# A helical minibinder against HupR1

The starting design is a 75-residue minibinder that lays its first helix against the hydrogenase transcriptional regulatory protein HupR1 of Fuerstiella marisgermanici, with support from its third helix. Every structure and every effect on binding described here is computed, not measured.

Target sequence: MNDSMPRVLLLDDDASLLRALSRQLNEYGFDVTTSISAAEATAILGSTKIDALVCDNEMPGTTGFQFLAGIRTRFPDVKRFMLSGTILDRNAERAVAELGVTRVFHKPCDSQTLCAAIEASMNLTASPAPDAVI

Starting binder: SRAPALLLRFIQARSRIKRMPPEARSDDLRIFRELVAALERELGVEIPPERVMQPNLTNEQLDEVVDFIAERTFQ

Predicted structure:
């Protein structure tokens, strides 16, 4: 049983989006940390327990795909989500899924849809599938 | 108030438009302008129509409209 609010990291280079989205997720009941850069986000992941990461794909320098690939093995317990302002083609969607990204959302995405997906990912971790039980 | 949720959708609409070629933006600009109108009602403000109703808004003009409204919503 989780006794604390889920800790969510938002990574996006759009500061207005981070401010608006973090307010909504805080009101939903999440403990939200924001970052405008991949380097800062990596430092946060290394120093703070984060339950879920929501990562924008369209960032200068490092795409969300590149970032999520780079942290996959380092932070395997962090549930990873992607926000995309562009529609991914079938090959890109498969590649994101092969990284173990829980879900991709297309902008505009309302905060309730995002929050429900994050909550669902936490509940599935707390109740493993029967075929995973020995 | 519905202003925070409308603002989130509005900011995301701007971001989507900026990634589209100009000739593909007309439907998304209509939605953007509807969101401006909704936010004007919620906040009790008015943006000069010439800043919003132009057939083509540059990325800078889109950002200026968003900044104007966001400043009033977050304060």

On helix 1, the binder's L8 rests on target A20, L21 and S111, and its I11 on target S16 and L17. Binder Q12 lies against target L17, P108 and C109 and hydrogen-bonds to the C109 backbone.

Further along, the interface turns polar. Target D14 forms a salt bridge with binder R14 and a hydrogen bond with binder S15. The binder's R19 lies on target E58 and G85, pairing with the glutamate but also approaching the like charge of target K107. From helix 3, binder F74 covers the target's own R19 and A20.

Each mutant is built on the current lead, initially the starting design, and compared with it. A change written with an arrow is always in the binder.

## The face around target D14, A20 and L21

The first mutant combines S15→R and F74→Y and is predicted to bind more weakly. It has no reliable docked structure, so we can reason only from the old contacts. Arginine is much longer than the serine that hydrogen-bonds to target D14, and tyrosine adds a hydroxyl to the ring over target R19 and A20. Either could be at fault.

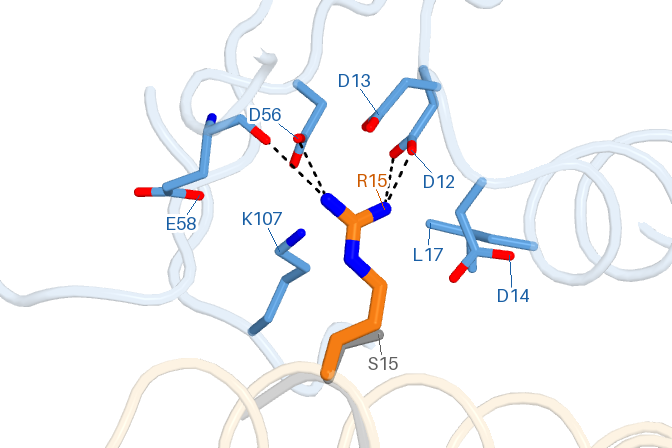
S15→R near target D14, E58 and K107, with the old side chain in gray, the new one in orange and target residues in blue. The close-ups each come from a single predicted structure, whose polar contacts are dashed; some don't hold up in repeat predictions, and the text doesn't count them.

L8→Y, alone, scores below the current lead. Leucine sits on target A20, L21 and S111, whereas the tyrosine version finds no convincing placement. A flat ring with a polar tip may suit this largely nonpolar patch less well than a compact, branched side chain.

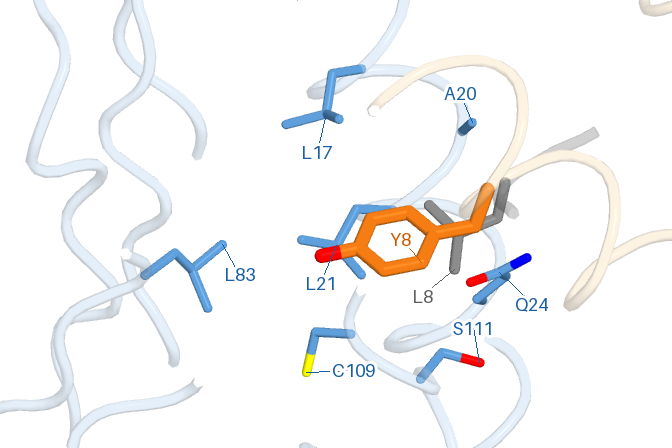
L8→Y with target L17, A20, L21 and S111.

Together, R14→Y and F74→M are expected to hurt. Tyrosine cannot reproduce the salt bridge to target D14, and methionine replaces the broad ring on target R19 and A20 with a flexible chain. Both are plausible costs, but the binding geometry is too uncertain to say more.

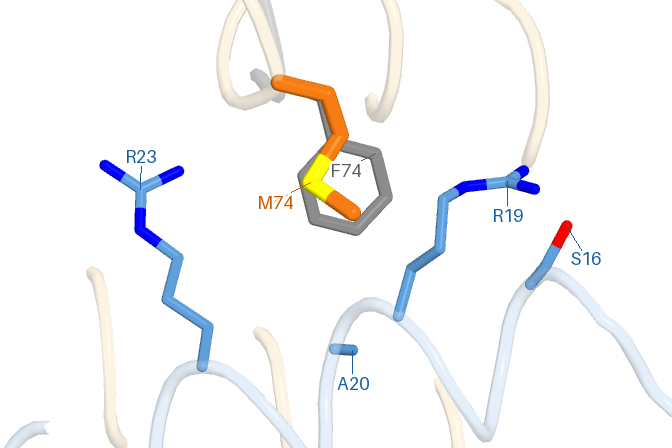
F74→M beside target S16, R19, A20 and R23.

With L8→N and I11→Y, the binder is predicted to bind worse, and no clear arrangement emerges. Asparagine brings a polar amide to the hydrophobic surface of target A20 and L21. Tyrosine, meanwhile, needs more room than isoleucine does against target S16 and L17.

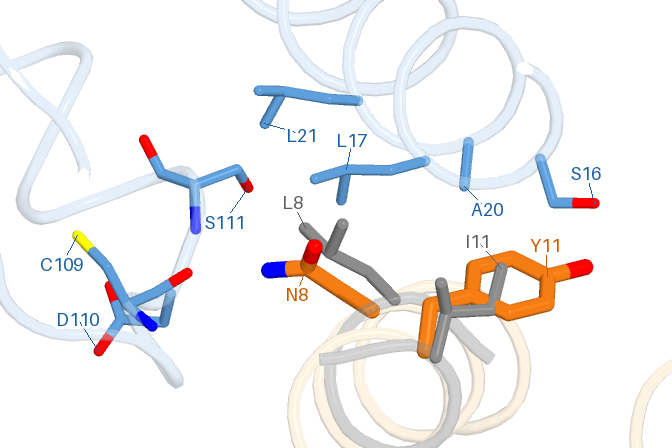
L8→N and I11→Y, laid onto the earlier design's pose, near target S16, L17, A20 and L21.

Pairing L8→Y with S15→R also scores below the current lead. The mutant gives up both the leucine on target A20 and L21 and the serine at target D14, and it cannot be placed with confidence. Since the tyrosine is unfavorable alone, we learn little about the arginine.

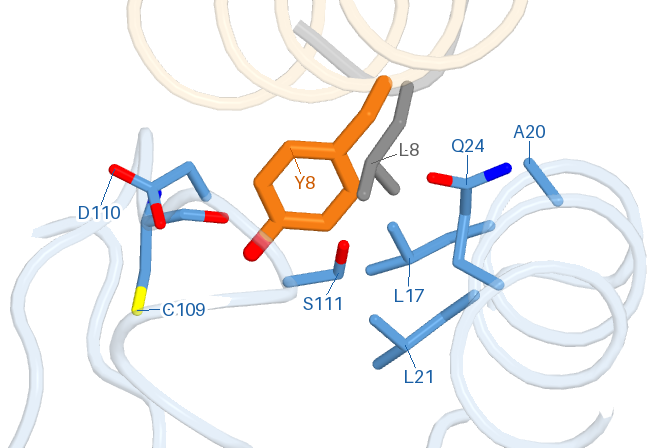
L8→Y, laid onto the earlier design's pose, among target A20, L21, Q24 and S111.

The single change L8→M is predicted to weaken binding. Methionine is hydrophobic and about the size of leucine, yet the complex again comes out uncertain. This suggests that the patch at target A20 and L21 is sensitive to shape as well as to hydrophobicity.

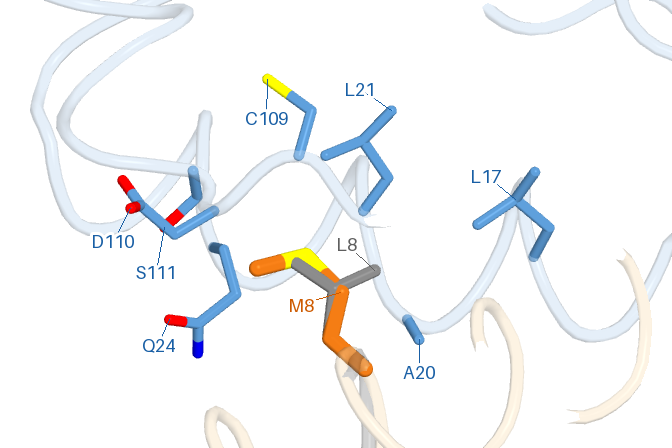
L8→M, laid onto the earlier design's pose, near target L17, A20 and L21.

## The surroundings of target S16, L17 and P108

A mutant carrying R16→Y and D67→S is predicted to bind worse. Binder R16 only grazes target G85, K107 and P108, and binder D67, on helix 3, only brushes target S16. Such light contacts do not explain the outcome, and the mutant offers no trustworthy structure to inspect. None of the changes so far is kept.

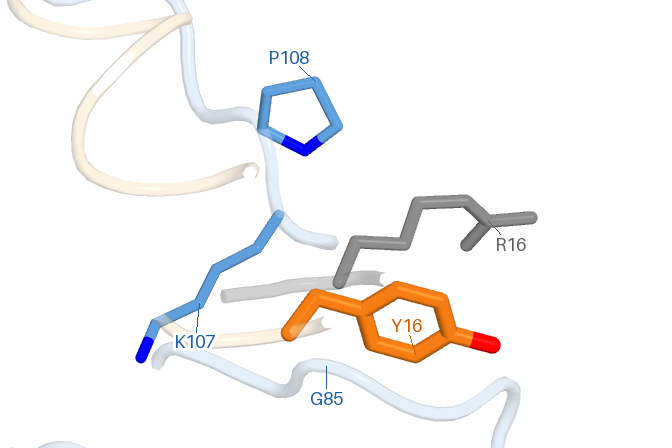
R16→Y next to target G85, K107 and P108.

I11→A with D27→E is predicted to bind more tightly, and this mutant becomes the current lead. Alanine keeps the contact with target L17 but leaves S16. Position 27, on helix 2, has no lasting contact with the target as either acid.

The neighbors adjust too: binder L8 reaches target Q24, binder R16 settles on target K107, and binder S15 moves its hydrogen bond from target D14 to K107. A smaller side chain at position 11 may let the helix seat differently, although the two changes are not tested apart.

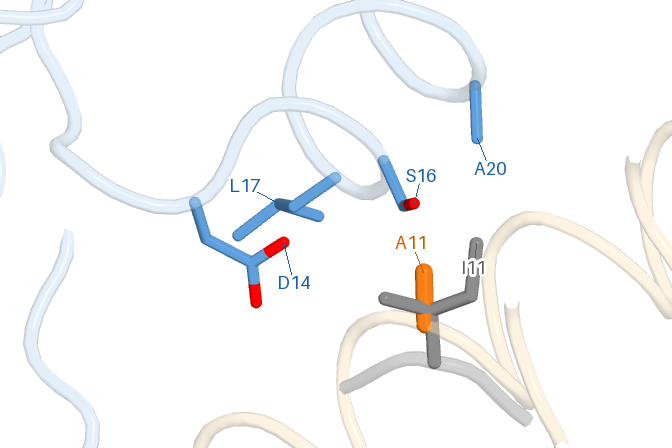
I11→A facing target D14, S16, L17 and A20.

The combination of L8→I and Q12→S scores far below the current lead, with no dependable binding mode. Isoleucine branches closer to the backbone than leucine, which could spoil the fit on target A20, L21, Q24 and S111. Serine is probably too short to replace glutamine, which lies on target K107 and P108 and reaches the C109 backbone.

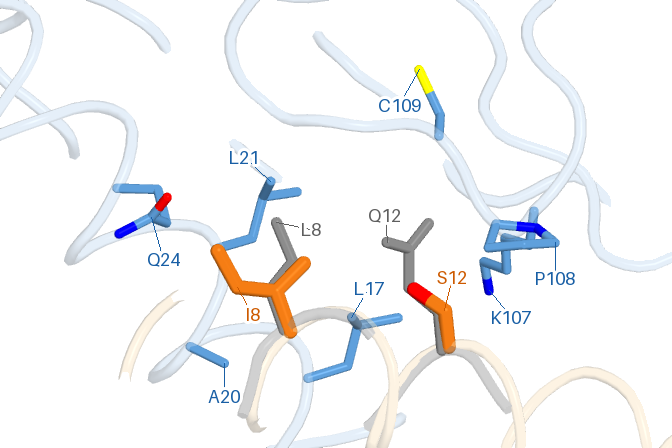
L8→I and Q12→S, laid onto the earlier design's pose, with target A20, L21, K107, P108 and C109.

L8→H and A70→Y together are expected to hurt a great deal. Histidine puts a polar ring on leucine's patch, while tyrosine adds bulk on helix 3 where alanine just skims target R19. The mutant's position on the target is unresolved, so we cannot divide the cost between them.

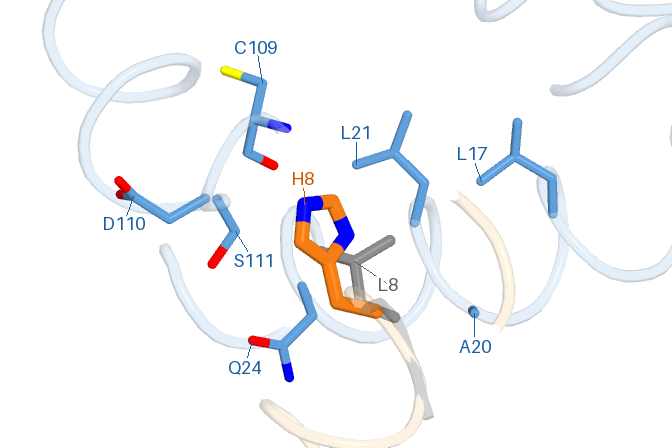
L8→H, laid onto the earlier design's pose, near target A20, L21, Q24 and S111.

Introducing Q12→M and A13→Q gives a design predicted to bind better, and both changes are carried forward. Position 12 loses its hydrogen bond to the backbone of target C109, but methionine keeps target K107 and P108 and also lies against L17, L83 and C109. Binder Q13 lightly touches target P108, where alanine had no steady contact.

The likely lesson is that a flexible nonpolar chain in this mostly hydrophobic recess can outweigh a hydrogen bond. A contribution from Q13 cannot be excluded.

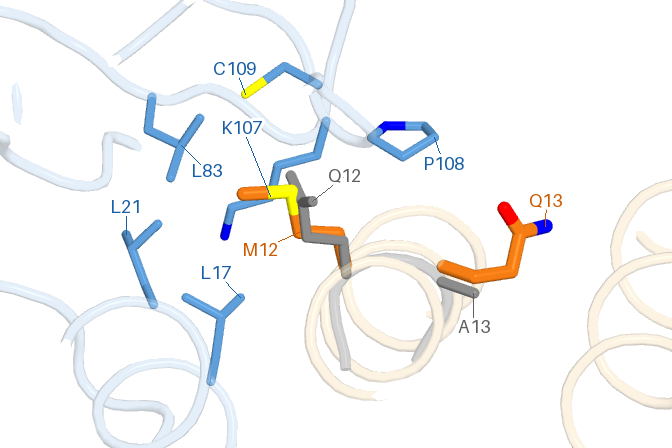
Q12→M and A13→Q with target L17, L21, L83, K107, P108 and C109.

## The acidic loops and the neighboring target helix

On this background, L8→Y plus R19→K is predicted to bind more weakly, and neither is kept. Here the tyrosine does have a defined position. It leaves target A20, stays on L21 and Q24, and extends to C109, D110 and S111, hydrogen-bonding to the C109 backbone. Lysine retains arginine's packing and backbone hydrogen bond at target E58, loses G85 and gains a salt bridge with target D56.

Elsewhere, the backbone of binder P4 hydrogen-bonds to target Q24, binder D67 pairs with target R19, and binder F74 reaches target R23. Binder M12, however, comes off target C109. The ring may be intruding on methionine's site; in any case, added contacts need not mean a better prediction.

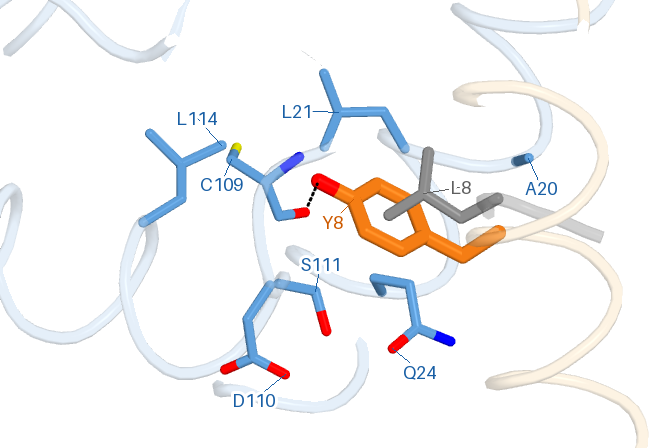
L8→Y among target A20, L21, Q24, C109, D110 and S111.

A11→G with R14→L is predicted to bind far worse, and its docking is unreliable. Glycine removes the methyl group that touches target L17 and tends to destabilize helices. Leucine removes the positive partner of target D14. The loss could reflect either or both.

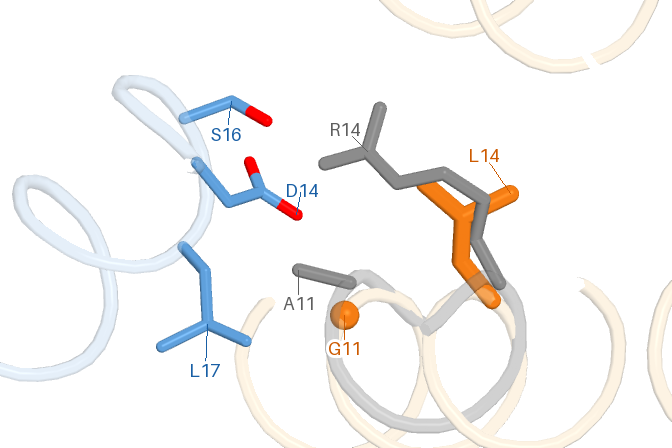
A11→G and R14→L, laid onto the earlier design's pose, opposite target D14, S16 and L17.

## Helix 3, the rim and the body of the binder

I69→L, a lone change on helix 3, scores above the current lead and is adopted. Neither side chain makes steady contact with the target, but binder L7 and F74 now both lie on target A20. The effect is presumably indirect: leucine favors helices more than isoleucine does and may adjust how helices 1 and 3 are presented.

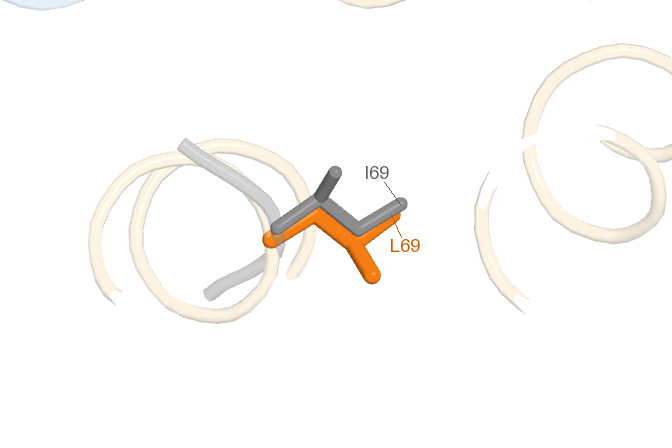
I69→L, with no target residue close enough to be drawn.

R9→Q and V66→I, taken together, are expected to hurt, so the current lead stands. Glutamine hydrogen-bonds to the backbone of target C109, where arginine had no regular partner. Isoleucine presses on target S16, which valine only grazed. Both look like gains, and the contacts do not account for the outcome.

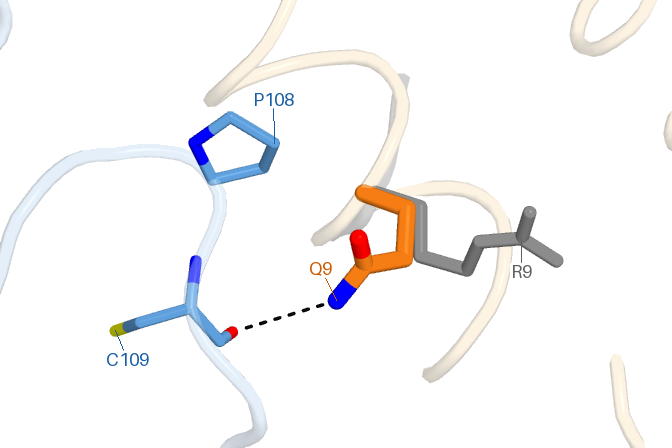
R9→Q beside target P108 and C109.

The mutant with V52→I and F74→N scores below the current lead. Position 52 is in a loop and stays clear of the target either way. Phenylalanine spreads over target R19, A20 and R23, whereas asparagine offers only a hydrogen bond to R23. Losing that coverage is the likelier cost, and new salt bridges from binder R19 to target D13 and D56 do not rescue the mutant.

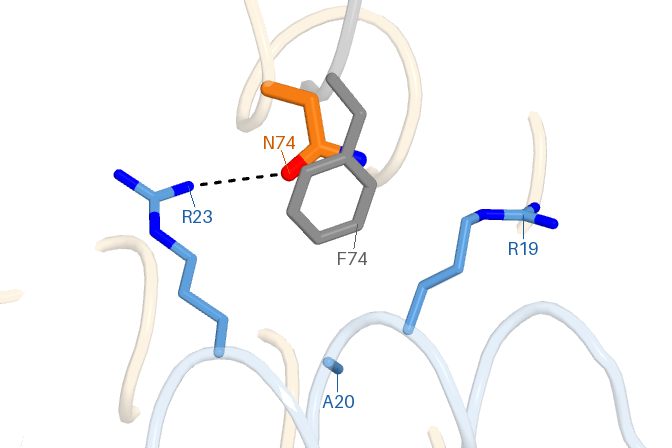
F74→N with target R19, A20 and R23.

Combining R9→Q with R19→Q is predicted to tighten binding, and the result is the new current lead. Binder Q9 again hydrogen-bonds to the backbone of target C109. At position 19, arginine now lies on target E58 and T86 without a salt bridge, and glutamine lies on E58 and G85.

A neutral amide may suit a spot where acidic residues are mixed with the positive target K107. Still, R9→Q has appeared in both a weaker and a stronger mutant, so its own effect is unknown.

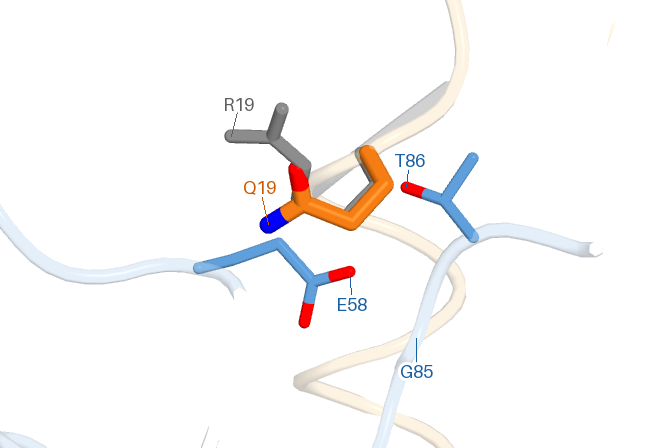
R19→Q near target E58, G85 and T86.

L6→I with F10→A is predicted to bind far more tightly, and both changes are kept. These helix 1 positions have no steady target contact before or after, so the contacts leave this large gain unexplained. Removing a bulky ring might alter how the binder's helices fit together, but that is conjecture.

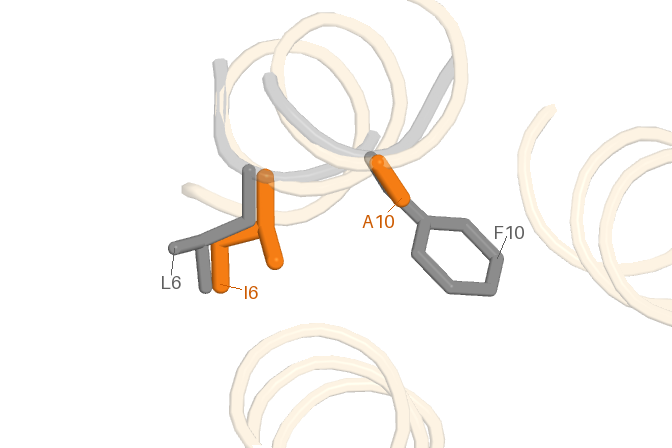
L6→I and F10→A, with no target residue close enough to be drawn.

## The middle of helix 1

A11→I and M12→Q restore two starting residues, and the mutant scores far below the current lead. Isoleucine regains target S16 alongside L17. Glutamine touches target K107, P108 and C109, as methionine does, and adds a hydrogen bond to the C109 backbone.

The losses appear elsewhere. Binder L7 leaves target A20, binder L8 leaves target L17, and binder D67 loses a hydrogen bond to target S16. The larger side chain at position 11 may prop the helices away from the target, which would agree with the earlier gain on introducing alanine. Neither reversal is kept.

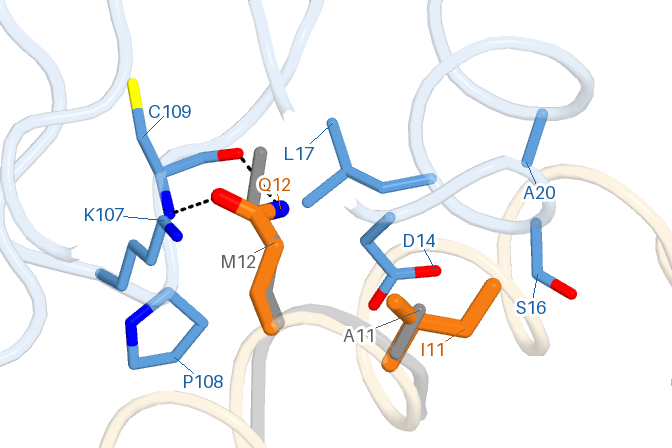
M12→Q and A11→I, with target S16, L17, A20, K107, P108 and C109.

## What the target asks of a binder

The best design overall carries L6→I, R9→Q, F10→A, I11→A, Q12→M, A13→Q, R19→Q, D27→E and I69→L. It is predicted to bind far better than the starting design, with a confidently modelled interface.

Final binder: SRAPAILLQAAMQRSRIKQMPPEARSEDLRIFRELVAALERELGVEIPPERVMQPNLTNEQLDEVVDFLAERTFQ

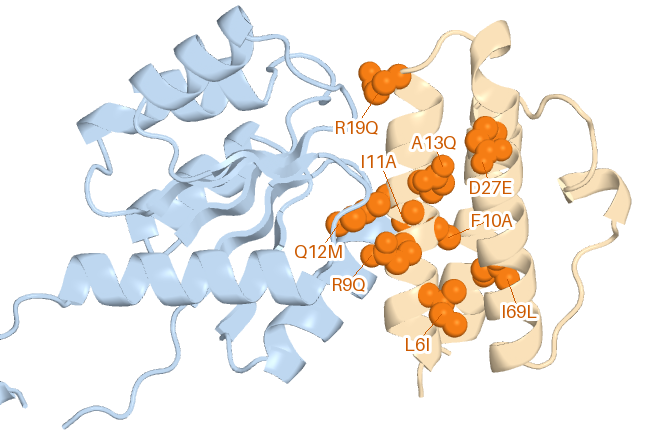
The whole final complex, with the target in pale blue, the binder in pale orange and the side chains that differ from the start as orange spheres.

The predictions favor a close nonpolar fit at the center. Binder position 8 does best as leucine, on target L17, A20 and L21, with binder L7 beside it on A20. Position 11 appears to need a small side chain, alanine, against target L17, and position 12 a flexible hydrophobic one, methionine, along target K107, P108 and C109. On helix 3, F74 provides a ring over target R19, A20 and R23, with a backbone hydrogen bond to that R19.

Around this center, the favored design pairs a positive R14 with target D14, a small polar S15 with target K107, and a neutral Q19 with target E58 and G85. Binder Q9 hydrogen-bonds to the backbone of target C109 and binder D67 to target S16, while binder R16 and P4 rest on target P108 and R23, respectively. Most of these preferences rest on paired changes, so they are less certain than the preference for leucine at position 8.

The predictions argue against replacing L8, even with methionine. More tentatively, they disfavor bulk or glycine at position 11, loss of the charge at 14, and loss of phenylalanine at 74. They also caution against trading nonpolar fit for extra polar bonds, and against overlooking positions away from the target, such as 6, 10 and 69, where changes improve predicted binding without any steady contact of their own.